# Mutations in a minibinder against an Erysipelotrichaceae DUF3168 protein

The target was a DUF3168 domain-containing protein from Erysipelotrichaceae.

Target sequence: MTAEKIVYDHLVKSMSVPVSFERFSKDPERFIIIERVGGSITGHIEKASFAIQSYAESMFEACELNGLVREAMTDLIQSDLVSSVDLDSDYNWTDEETKKFRYQGIYDLVLFI

Starting minibinder sequence: SLLKYIEKNQKTARRFLNIVVKDFDEKIEEYGEEAAERLTREVAEDVKRLMPHMPPFVYEQLKKDIREEFRKKGYEPPSLN

Folding the sequences together gives this model.
């Protein structure tokens, strides 16, 4: 929960497109979906993994949006609660259900709670 | 830069210190003084888990700061060796 809120609040503040944990009822032309994909808590240390998805109407636009997400996620290191942010991988992945182009970045965070 | 990296880790270590000390104080108030030894051991485990996540000299300073906080409170410092 705290890791999710830290990432969400930061991306909402940093990005110029809608950001959500859930798919919109009507998709904007460009938007970001956050998915917590794993993690653990031991004591006051949380390890959290997120898939951050950048949707757009072309692959080039999705790639550009993904680049801005990468910059924003890297900037999380400025928070004194965030010990590390590592991009594990990113790649393009067209959403077959909606036919929208998207990029997905997998980020591994270490946080203090 | 190296300076910014060090300053970032010092801020993070200070935030961790404040979290752990506050949690210790709250649990002493909840469970009483007889829990002090057990809670001190839990602090020691938290600090040891932190070691791979910061530069060694920052970690050494964190250990000193935690010991000092416990002494000021009148408790035996956690075993961090």
């Amino acid at each position: 929960m705290t890791a999710e809120k830290i990432v969400y609040d930061h991306l909402v503040k940093s990005m110029s497109v809608p950001v959500s944990f859930e798919r919109f009822s009507k998709d904007p032309e460009r938007f970001i979906i956050i998915e917590r994909v794993g993690g653990s808590i031991t004591g006051h240390i949380e390890k959290a993994s997120f898939a951050i998805q950048s949707y757009a109407e072309s692959m080039f636009e999705a790639c550009e949006l993904n680049g801005l997400v990468r910059e924003a996620m890297t900037d999380l290191i400025q928070s004194d609660l965030v010990s590390s942010v590592d991009l594990d991988s990113d790649y393009n992945w067209t959403d077959e259900e909606t036919k929208k182009f998207r990029y997905q970045g997998i980020y591994d965070l270490v946080l203090f709670i | 830069s190296l300076l910014k990296y060090i300053e970032k880790n010092q801020k993070t270590a200070r935030r961790f210190l404040n979290i752990v000390v506050k949690d210790f104080d709250e649990k002493i108030e909840e469970y009483g003084e007889e829990a002090a030894e057990r809670l001190t051991r839990e602090v020691a485990e938290d600090v040891k888990r932190l070691m791979p996540h910061m530069p060694p000299f920052v970690y050494e300073q964190l250990k000193k700061d935690i010991r000092e906080e416990f002494r000021k409170k009148g408790y035996e410092p956690p075993s961090l060796n």

All structures and binding outcomes here came from computed predictions of the interface, and none was checked by experiment.

## R15N

Replacing Arg15 in the binder's first helix with asparagine decreased predicted affinity relative to the starting design. The mutation exchanged a long, positively charged side chain for a short, neutral amide. Neither the starting design nor this mutant could be placed reliably on the target, so there were no contacts to explain the difference.

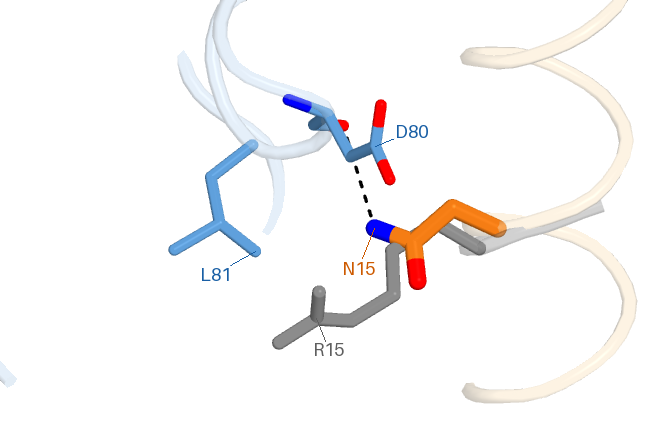
Close-up of R15N, with the old side chain in gray, the new one in orange and target residues Asp80 and Leu81 in blue. Each close-up shows one of several predicted models, with close polar atoms joined by dashes; some don't hold up in repeat predictions, and the text doesn't count them.

## I19F and H53Y

Together, I19F in the binder's first helix and H53Y in one of its loops were predicted to weaken binding. Both introduced larger, aromatic side chains. The binding mode remained uncertain, and the loss could not be assigned to either mutation alone.

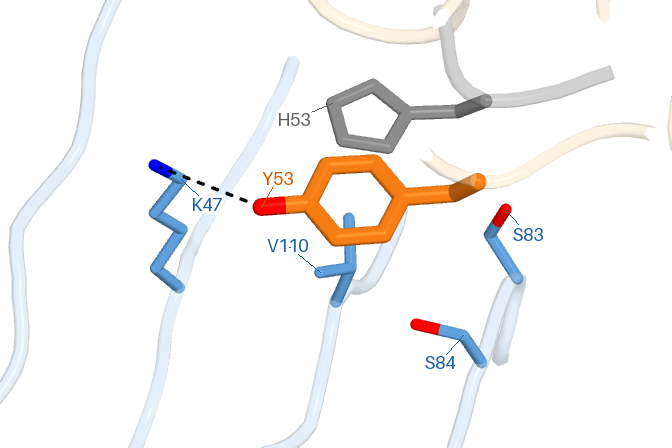
The binder's H53Y mutation, shown with target residues Lys47, Ser83, Ser84 and Val110.

## H53W

Predicted affinity decreased when binder His53 alone became tryptophan. No dependable model of the complex emerged. Both mutants with a larger ring here had lost ground, which may mean that the position suited a compact side chain, although the tyrosine had come with a second mutation.

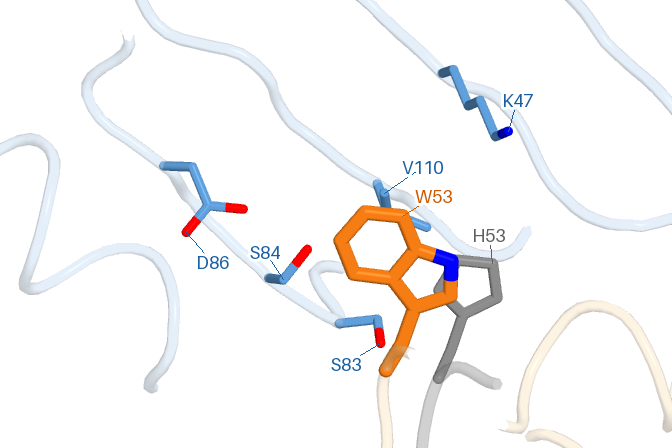
H53W on the binder, with target residues Lys47, Ser83, Ser84, Asp86 and Val110.

## D23T

The D23T mutation, in the binder's first helix, was predicted to weaken binding. It removed a negative charge and introduced a side chain branched at the beta carbon, a shape that helices generally accommodate less readily. Either could have mattered, but the binder's placement was too uncertain to identify a lost contact.

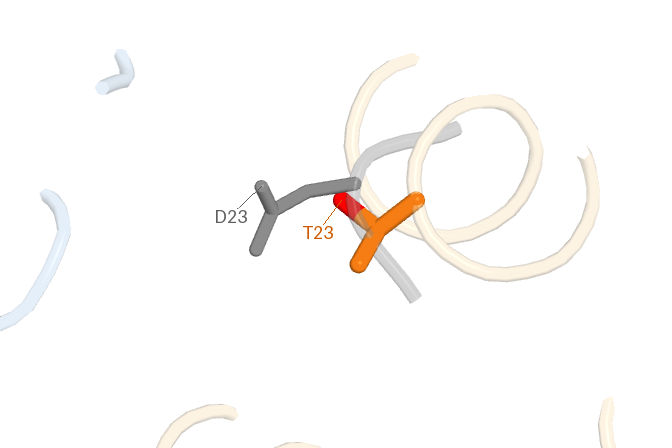
D23T, with the old binder laid onto the new pose and no target residue near enough to draw.

## D46A and L50Y

Combining D46A and L50Y in the binder's second helix decreased predicted affinity. These positions lay about one turn apart, so the same face of the helix lost an acid and gained a bulky phenol ring. Without a trustworthy pose, neither mutation could be tied to a particular interaction.

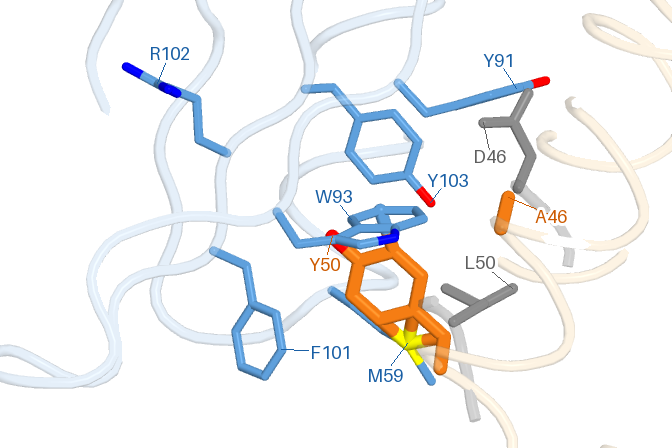
L50Y and D46A, with the old binder laid onto the new pose, alongside target residues Met59, Tyr91, Trp93, Phe101, Arg102 and Tyr103.

## K8I and D23L

The mutant carrying K8I and D23L had lower predicted affinity than the starting design. Two charged residues in the binder's first helix became hydrocarbons, incapable of side-chain hydrogen bonds. The added hydrophobic surface did not settle the binder into a clear position, and the separate effects remained unknown.

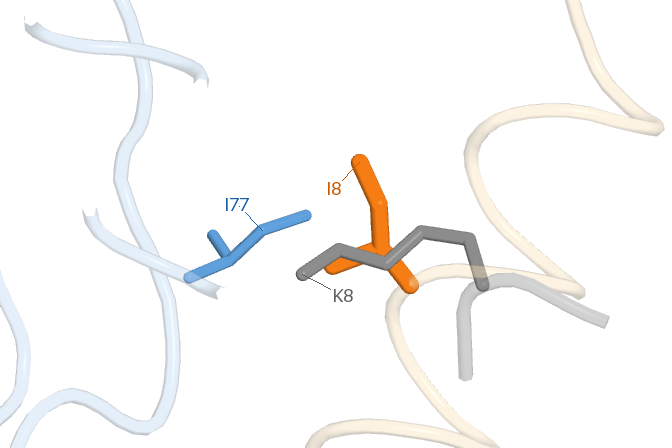
K8I and target residue Ile77, with the old binder superimposed on the new pose.

## R15Y

Tyrosine in place of binder Arg15 was predicted to weaken binding. The complex was again too uncertain to offer an explanation. Taken with R15N, the result suggested that simply removing the positive charge at this position was not enough to help. The starting sequence remained the best design so far.

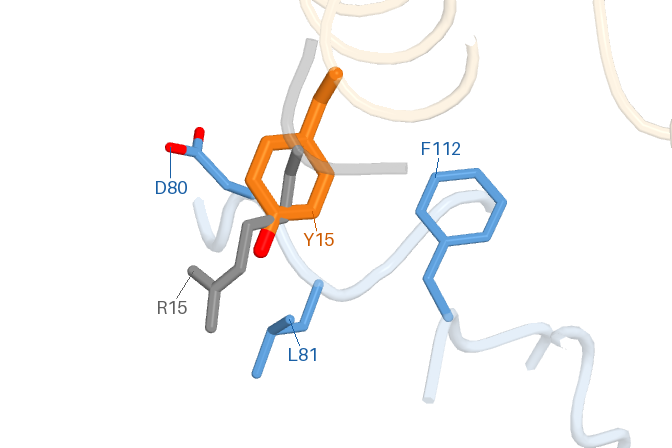
R15Y on the binder, with target residues Asp80, Leu81 and Phe112.

## K11R and R15A

Predicted affinity increased with K11R and R15A, one turn apart in the binder's first helix, and the binder now took up a well-defined position. Its Arg11 lay against Asp80 in a target loop and formed a salt bridge with it, while Ala15 only grazed target Asp80 and Leu81.

Arginine's flat guanidinium group pairs well with a carboxylate, and alanine favors a helix while taking up little room. A small residue at position 15 may have let the helix approach the loop as Arg11 engaged the acid. Neither mutation was tested alone, however, so the credit belonged to the pair. Both were carried forward in the new best design so far.

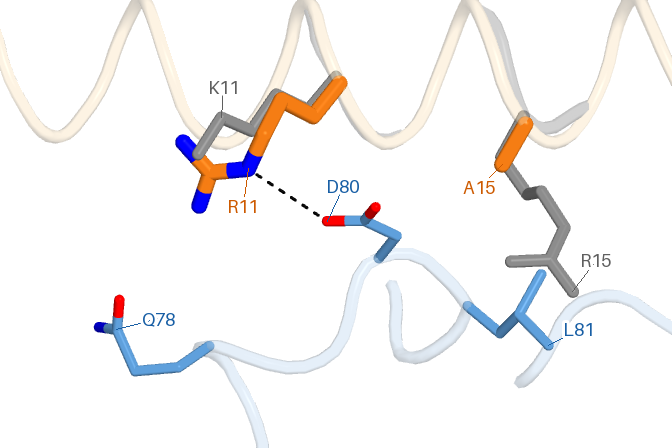
The binder mutations R15A and K11R, with target residues Gln78, Asp80 and Leu81.

## T12R

Changing binder Thr12 to arginine decreased predicted affinity. From the first helix, the threonine had hydrogen-bonded to the backbone of target Asp80 and rested against both Asp80 and Phe112. With arginine, the pose became unreliable. The long side chain probably fitted poorly in a spot where a short one already reached the target backbone, despite the nearby negative charge.

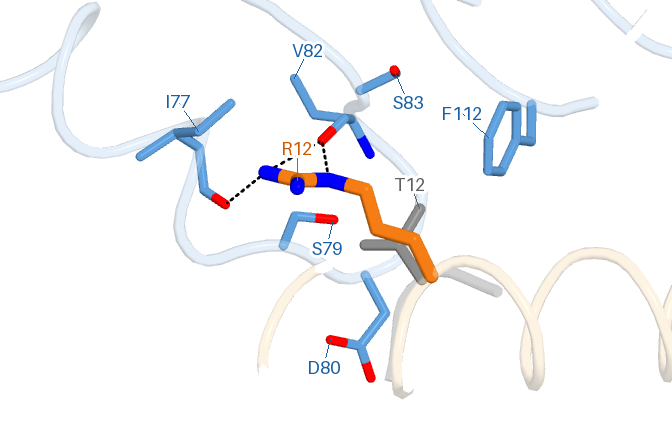
T12R on the binder, with target residues Ile77, Ser79, Asp80, Val82, Ser83 and Phe112.

## F16Y

The F16Y mutation was predicted to weaken binding. Phe16, in the binder's first helix, had packed against target Phe112, whereas the tyrosine mutant could not be docked with confidence. Tyrosine differs by only a hydroxyl, so this contact may have lacked the room or the hydrogen-bond partner that the extra group needed.

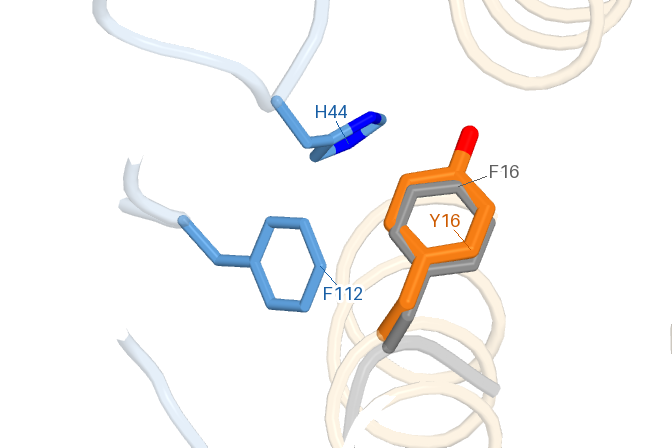
The binder's F16Y mutation, shown with target residues His44 and Phe112.

## T12V

Predicted affinity decreased sharply when binder Thr12 became valine. The mutant had no dependable binding mode. Valine has nearly the shape of threonine but carries a methyl in place of the hydroxyl, so its side chain could not supply the hydrogen bond to the backbone of target Asp80. Such a large loss from so similar a shape suggested that this polar interaction mattered more than the packing against target Asp80 and Phe112.

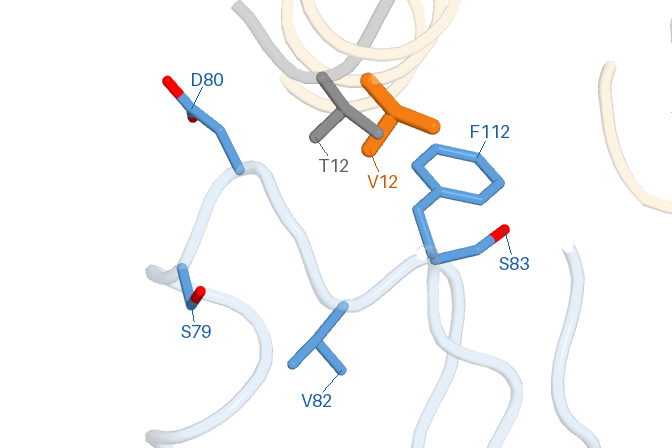
T12V on the binder, with target residues Ser79, Asp80, Val82, Ser83 and Phe112.

## K8L

Leucine in place of binder Lys8 was predicted to weaken binding greatly. The lysine had reached from the first helix to hydrogen-bond with the backbone of target Ile77, Ser79 and Val82, while also lying against Ile77. After the mutation, the binder's placement was uncertain.

Lysine's amino group can donate hydrogen bonds to several backbone carbonyls, such as those left free where a helix gives way to a loop. Leucine offered only hydrophobic contact, which probably could not compensate. The earlier mutant containing K8I fitted this reading, although it had also carried D23L.

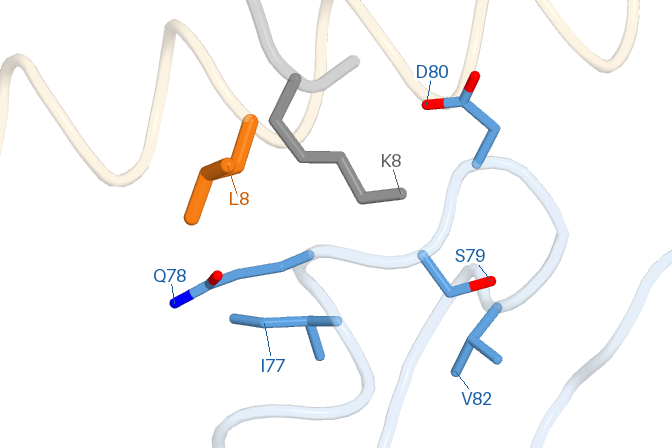
K8L on the binder, with target residues Ile77, Gln78, Ser79, Asp80 and Val82.

## P77L

Replacing binder Pro77 with leucine increased predicted affinity. This position lay in a loop near the binder's C terminus, and neither residue made a consistent contact with the target, so the interface did not explain the gain. An indirect effect on the binder's own fold was possible, since proline restricts the backbone. P77L joined K11R and R15A in the best design so far.

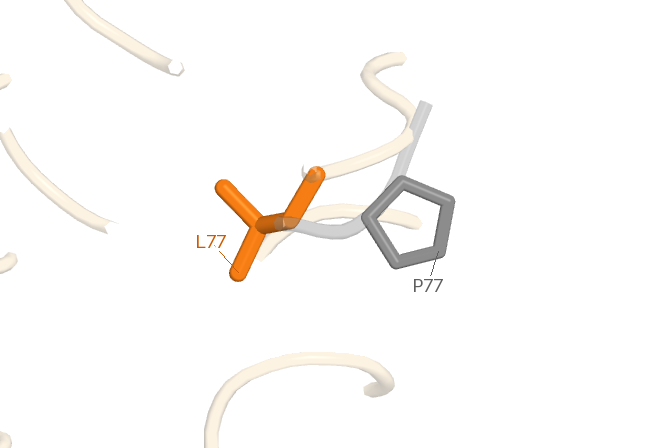
The binder's P77L mutation, with no target residue close enough to be shown.

## L50M

The L50M mutation, in the binder's second helix, decreased predicted affinity. Leu50 had rested against target Phe112. Methionine reached both Ile45 and Phe112 on the target, but binder Met54 lost its own contact with Phe112. The more flexible side chain may have rearranged this hydrophobic cluster without improving its fit, so touching an additional target residue brought no net benefit. Leucine was retained.

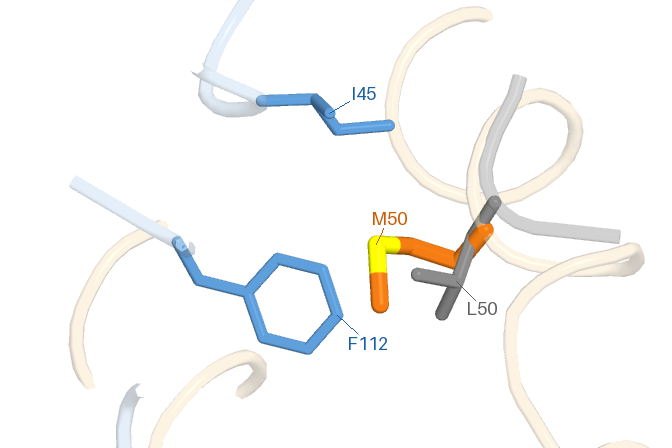
L50M on the binder, with target residues Ile45 and Phe112.

## T12N

Asparagine in place of binder Thr12 was predicted to strengthen binding. Where threonine had hydrogen-bonded to the backbone of target Asp80, Asn12 bonded to the backbone of both Ser79 and Asp80. It stayed against target Phe112 but gave up the packing against Asp80.

Other contacts shifted too. Binder Lys8 exchanged its hydrogen bonds to the backbone of target Ile77 and Ser79 for one to the backbone of Ser83, and binder Phe16 gained contact with target Ile45. The backbone of binder His53 lost its hydrogen bond to target Ser83.

A short amide seemed to match this loop's exposed backbone well, since it reached a little farther than threonine, was less bulky than arginine and offered the polarity that valine lacked. The mutant became the best design so far.

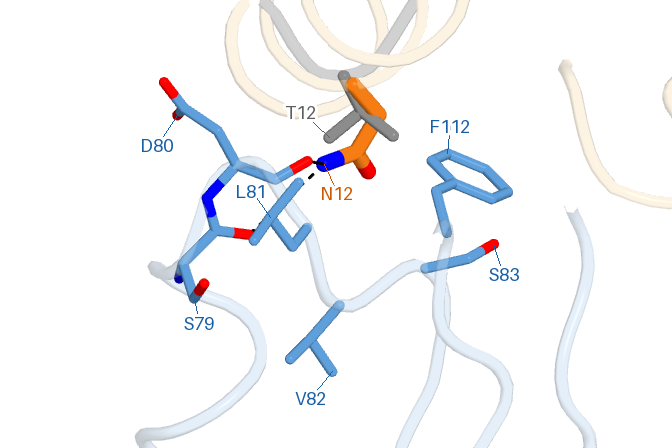
T12N on the binder, with target residues Ser79, Asp80, Leu81, Val82, Ser83 and Phe112.

## L50W

A large decrease in predicted affinity followed the mutation of binder Leu50 to tryptophan. In the best design so far, the leucine sat against Ile45 and Phe112 on the target's strands. The tryptophan mutant had no reliable pose, plausibly because its rigid double ring was too large for a patch already shared with binder Phe16 and Met54.

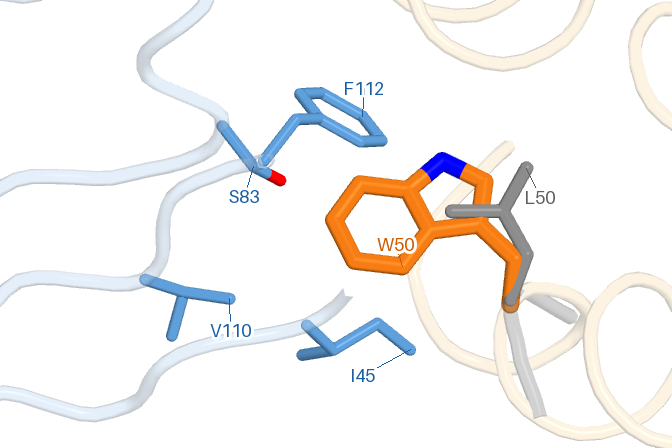
The binder's L50W mutation, shown with target residues Ile45, Ser83, Val110 and Phe112.

## L50G

Predicted affinity was essentially unchanged when binder Leu50 became glycine. The packing against target Ile45 and Phe112 dwindled to a faint touch on Ile45, and binder Met54 lost contact with Phe112. Meanwhile, binder His53 gained packing against target Phe112 and a hydrogen bond from its own backbone to target Ser83, and binder Asn12 added a bond to the backbone of target Val82.

These gains may have offset the losses, and position 50 appeared to tolerate lost bulk better than added bulk. Because the Met54 contact also vanished here, its loss was at best an uncertain explanation for the L50M result. Leu50 stayed in the design.

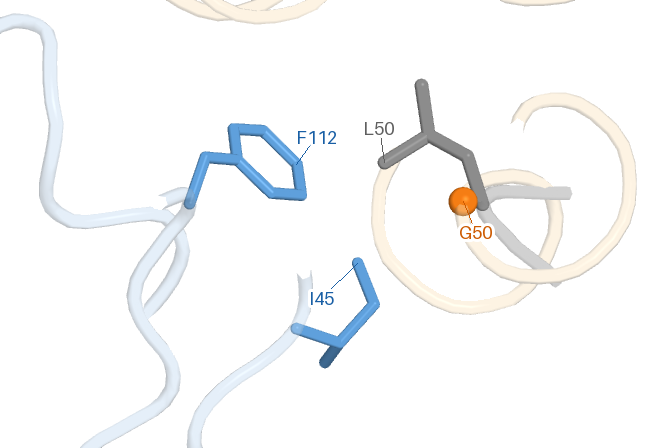
L50G on the binder, with target residues Ile45 and Phe112.

## N12T and E29K

Together, N12T and E29K in the binder's first helix were predicted to weaken binding. Restoring threonine removed the hydrogen bond to the backbone of target Ser79, leaving the bond to Asp80 and packing against Asp80 and Phe112. Binder position 29 had no persistent target contact as either glutamate or lysine.

The surrounding contacts also reverted. Binder Lys8 returned from the backbone of target Ser83 to that of Ile77 and Ser79, binder Phe16 lost target Ile45, and the backbone of binder His53 regained its bond to target Ser83. This reversal of T12N made position 12 the likely cause, though a contribution from E29K could not be excluded. Neither mutation was kept.

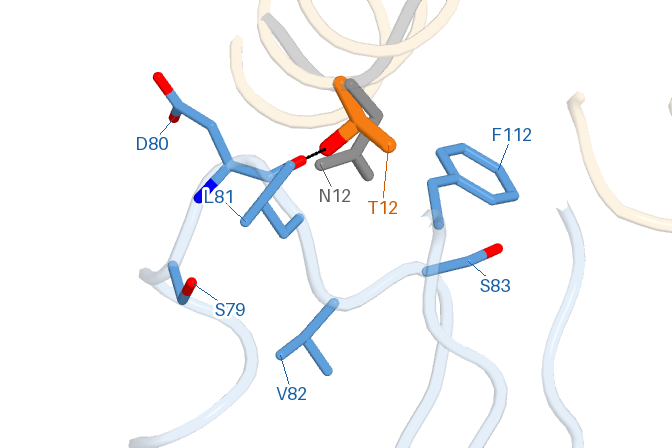
N12T on the binder, with target residues Ser79, Asp80, Leu81, Val82, Ser83 and Phe112.

## K11R, T12N, R15A and P77L together

The best design overall carried K11R, T12N, R15A and P77L. Its predicted affinity was far higher than that of the starting design, and its interface was modelled with confidence.

Final minibinder sequence: SLLKYIEKNQRNARAFLNIVVKDFDEKIEEYGEEAAERLTREVAEDVKRLMPHMPPFVYEQLKKDIREEFRKKGYELPSLN

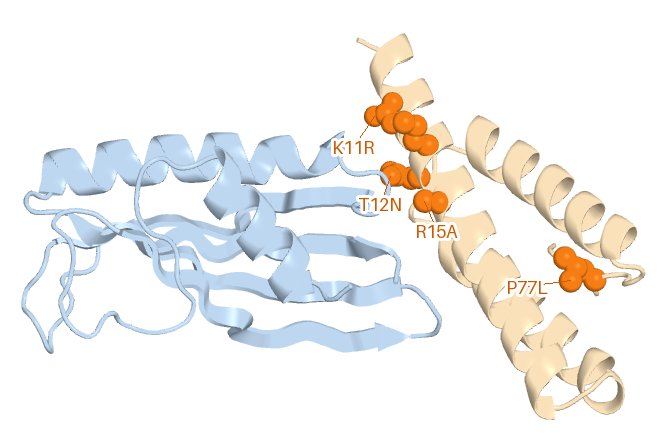
The whole final complex, with the target in pale blue, the binder in pale orange and the side chains that differ from the start as orange spheres.

## What the predictions favored against this target

Along the target's loop around Asp80, the predictions favored hydrogen-bond donors on the binder's first helix. Lys8 bonded to the backbone of target Val82 and Ser83, Asn12 bonded to that of target Ser79 and Asp80, and Arg11 formed a salt bridge with target Asp80. A small Ala15 sat against the same acid, although it and Arg11 were supported only as a pair.

Around target Ile45 and Phe112, they favored hydrophobic side chains of moderate size. Binder Phe16 and Leu50 touched both residues, binder Met54 touched Phe112, and binder Ile19 lay against target His44, Phe112 and Ile113. Completing the interface, binder Asp23 hydrogen-bonded to target His44, binder Arg49 rested on target Thr42, and binder His53 covered target Ile45 and Val110. Away from the target, leucine was preferred to proline at binder position 77 for reasons that remained unclear.

The clearest things to avoid in the binder were nonpolar replacements at positions 8 and 12 and tryptophan at position 50. Smaller predicted penalties came from arginine at 12, tyrosine at 16 and methionine at 50, where glycine was tolerated but brought no gain.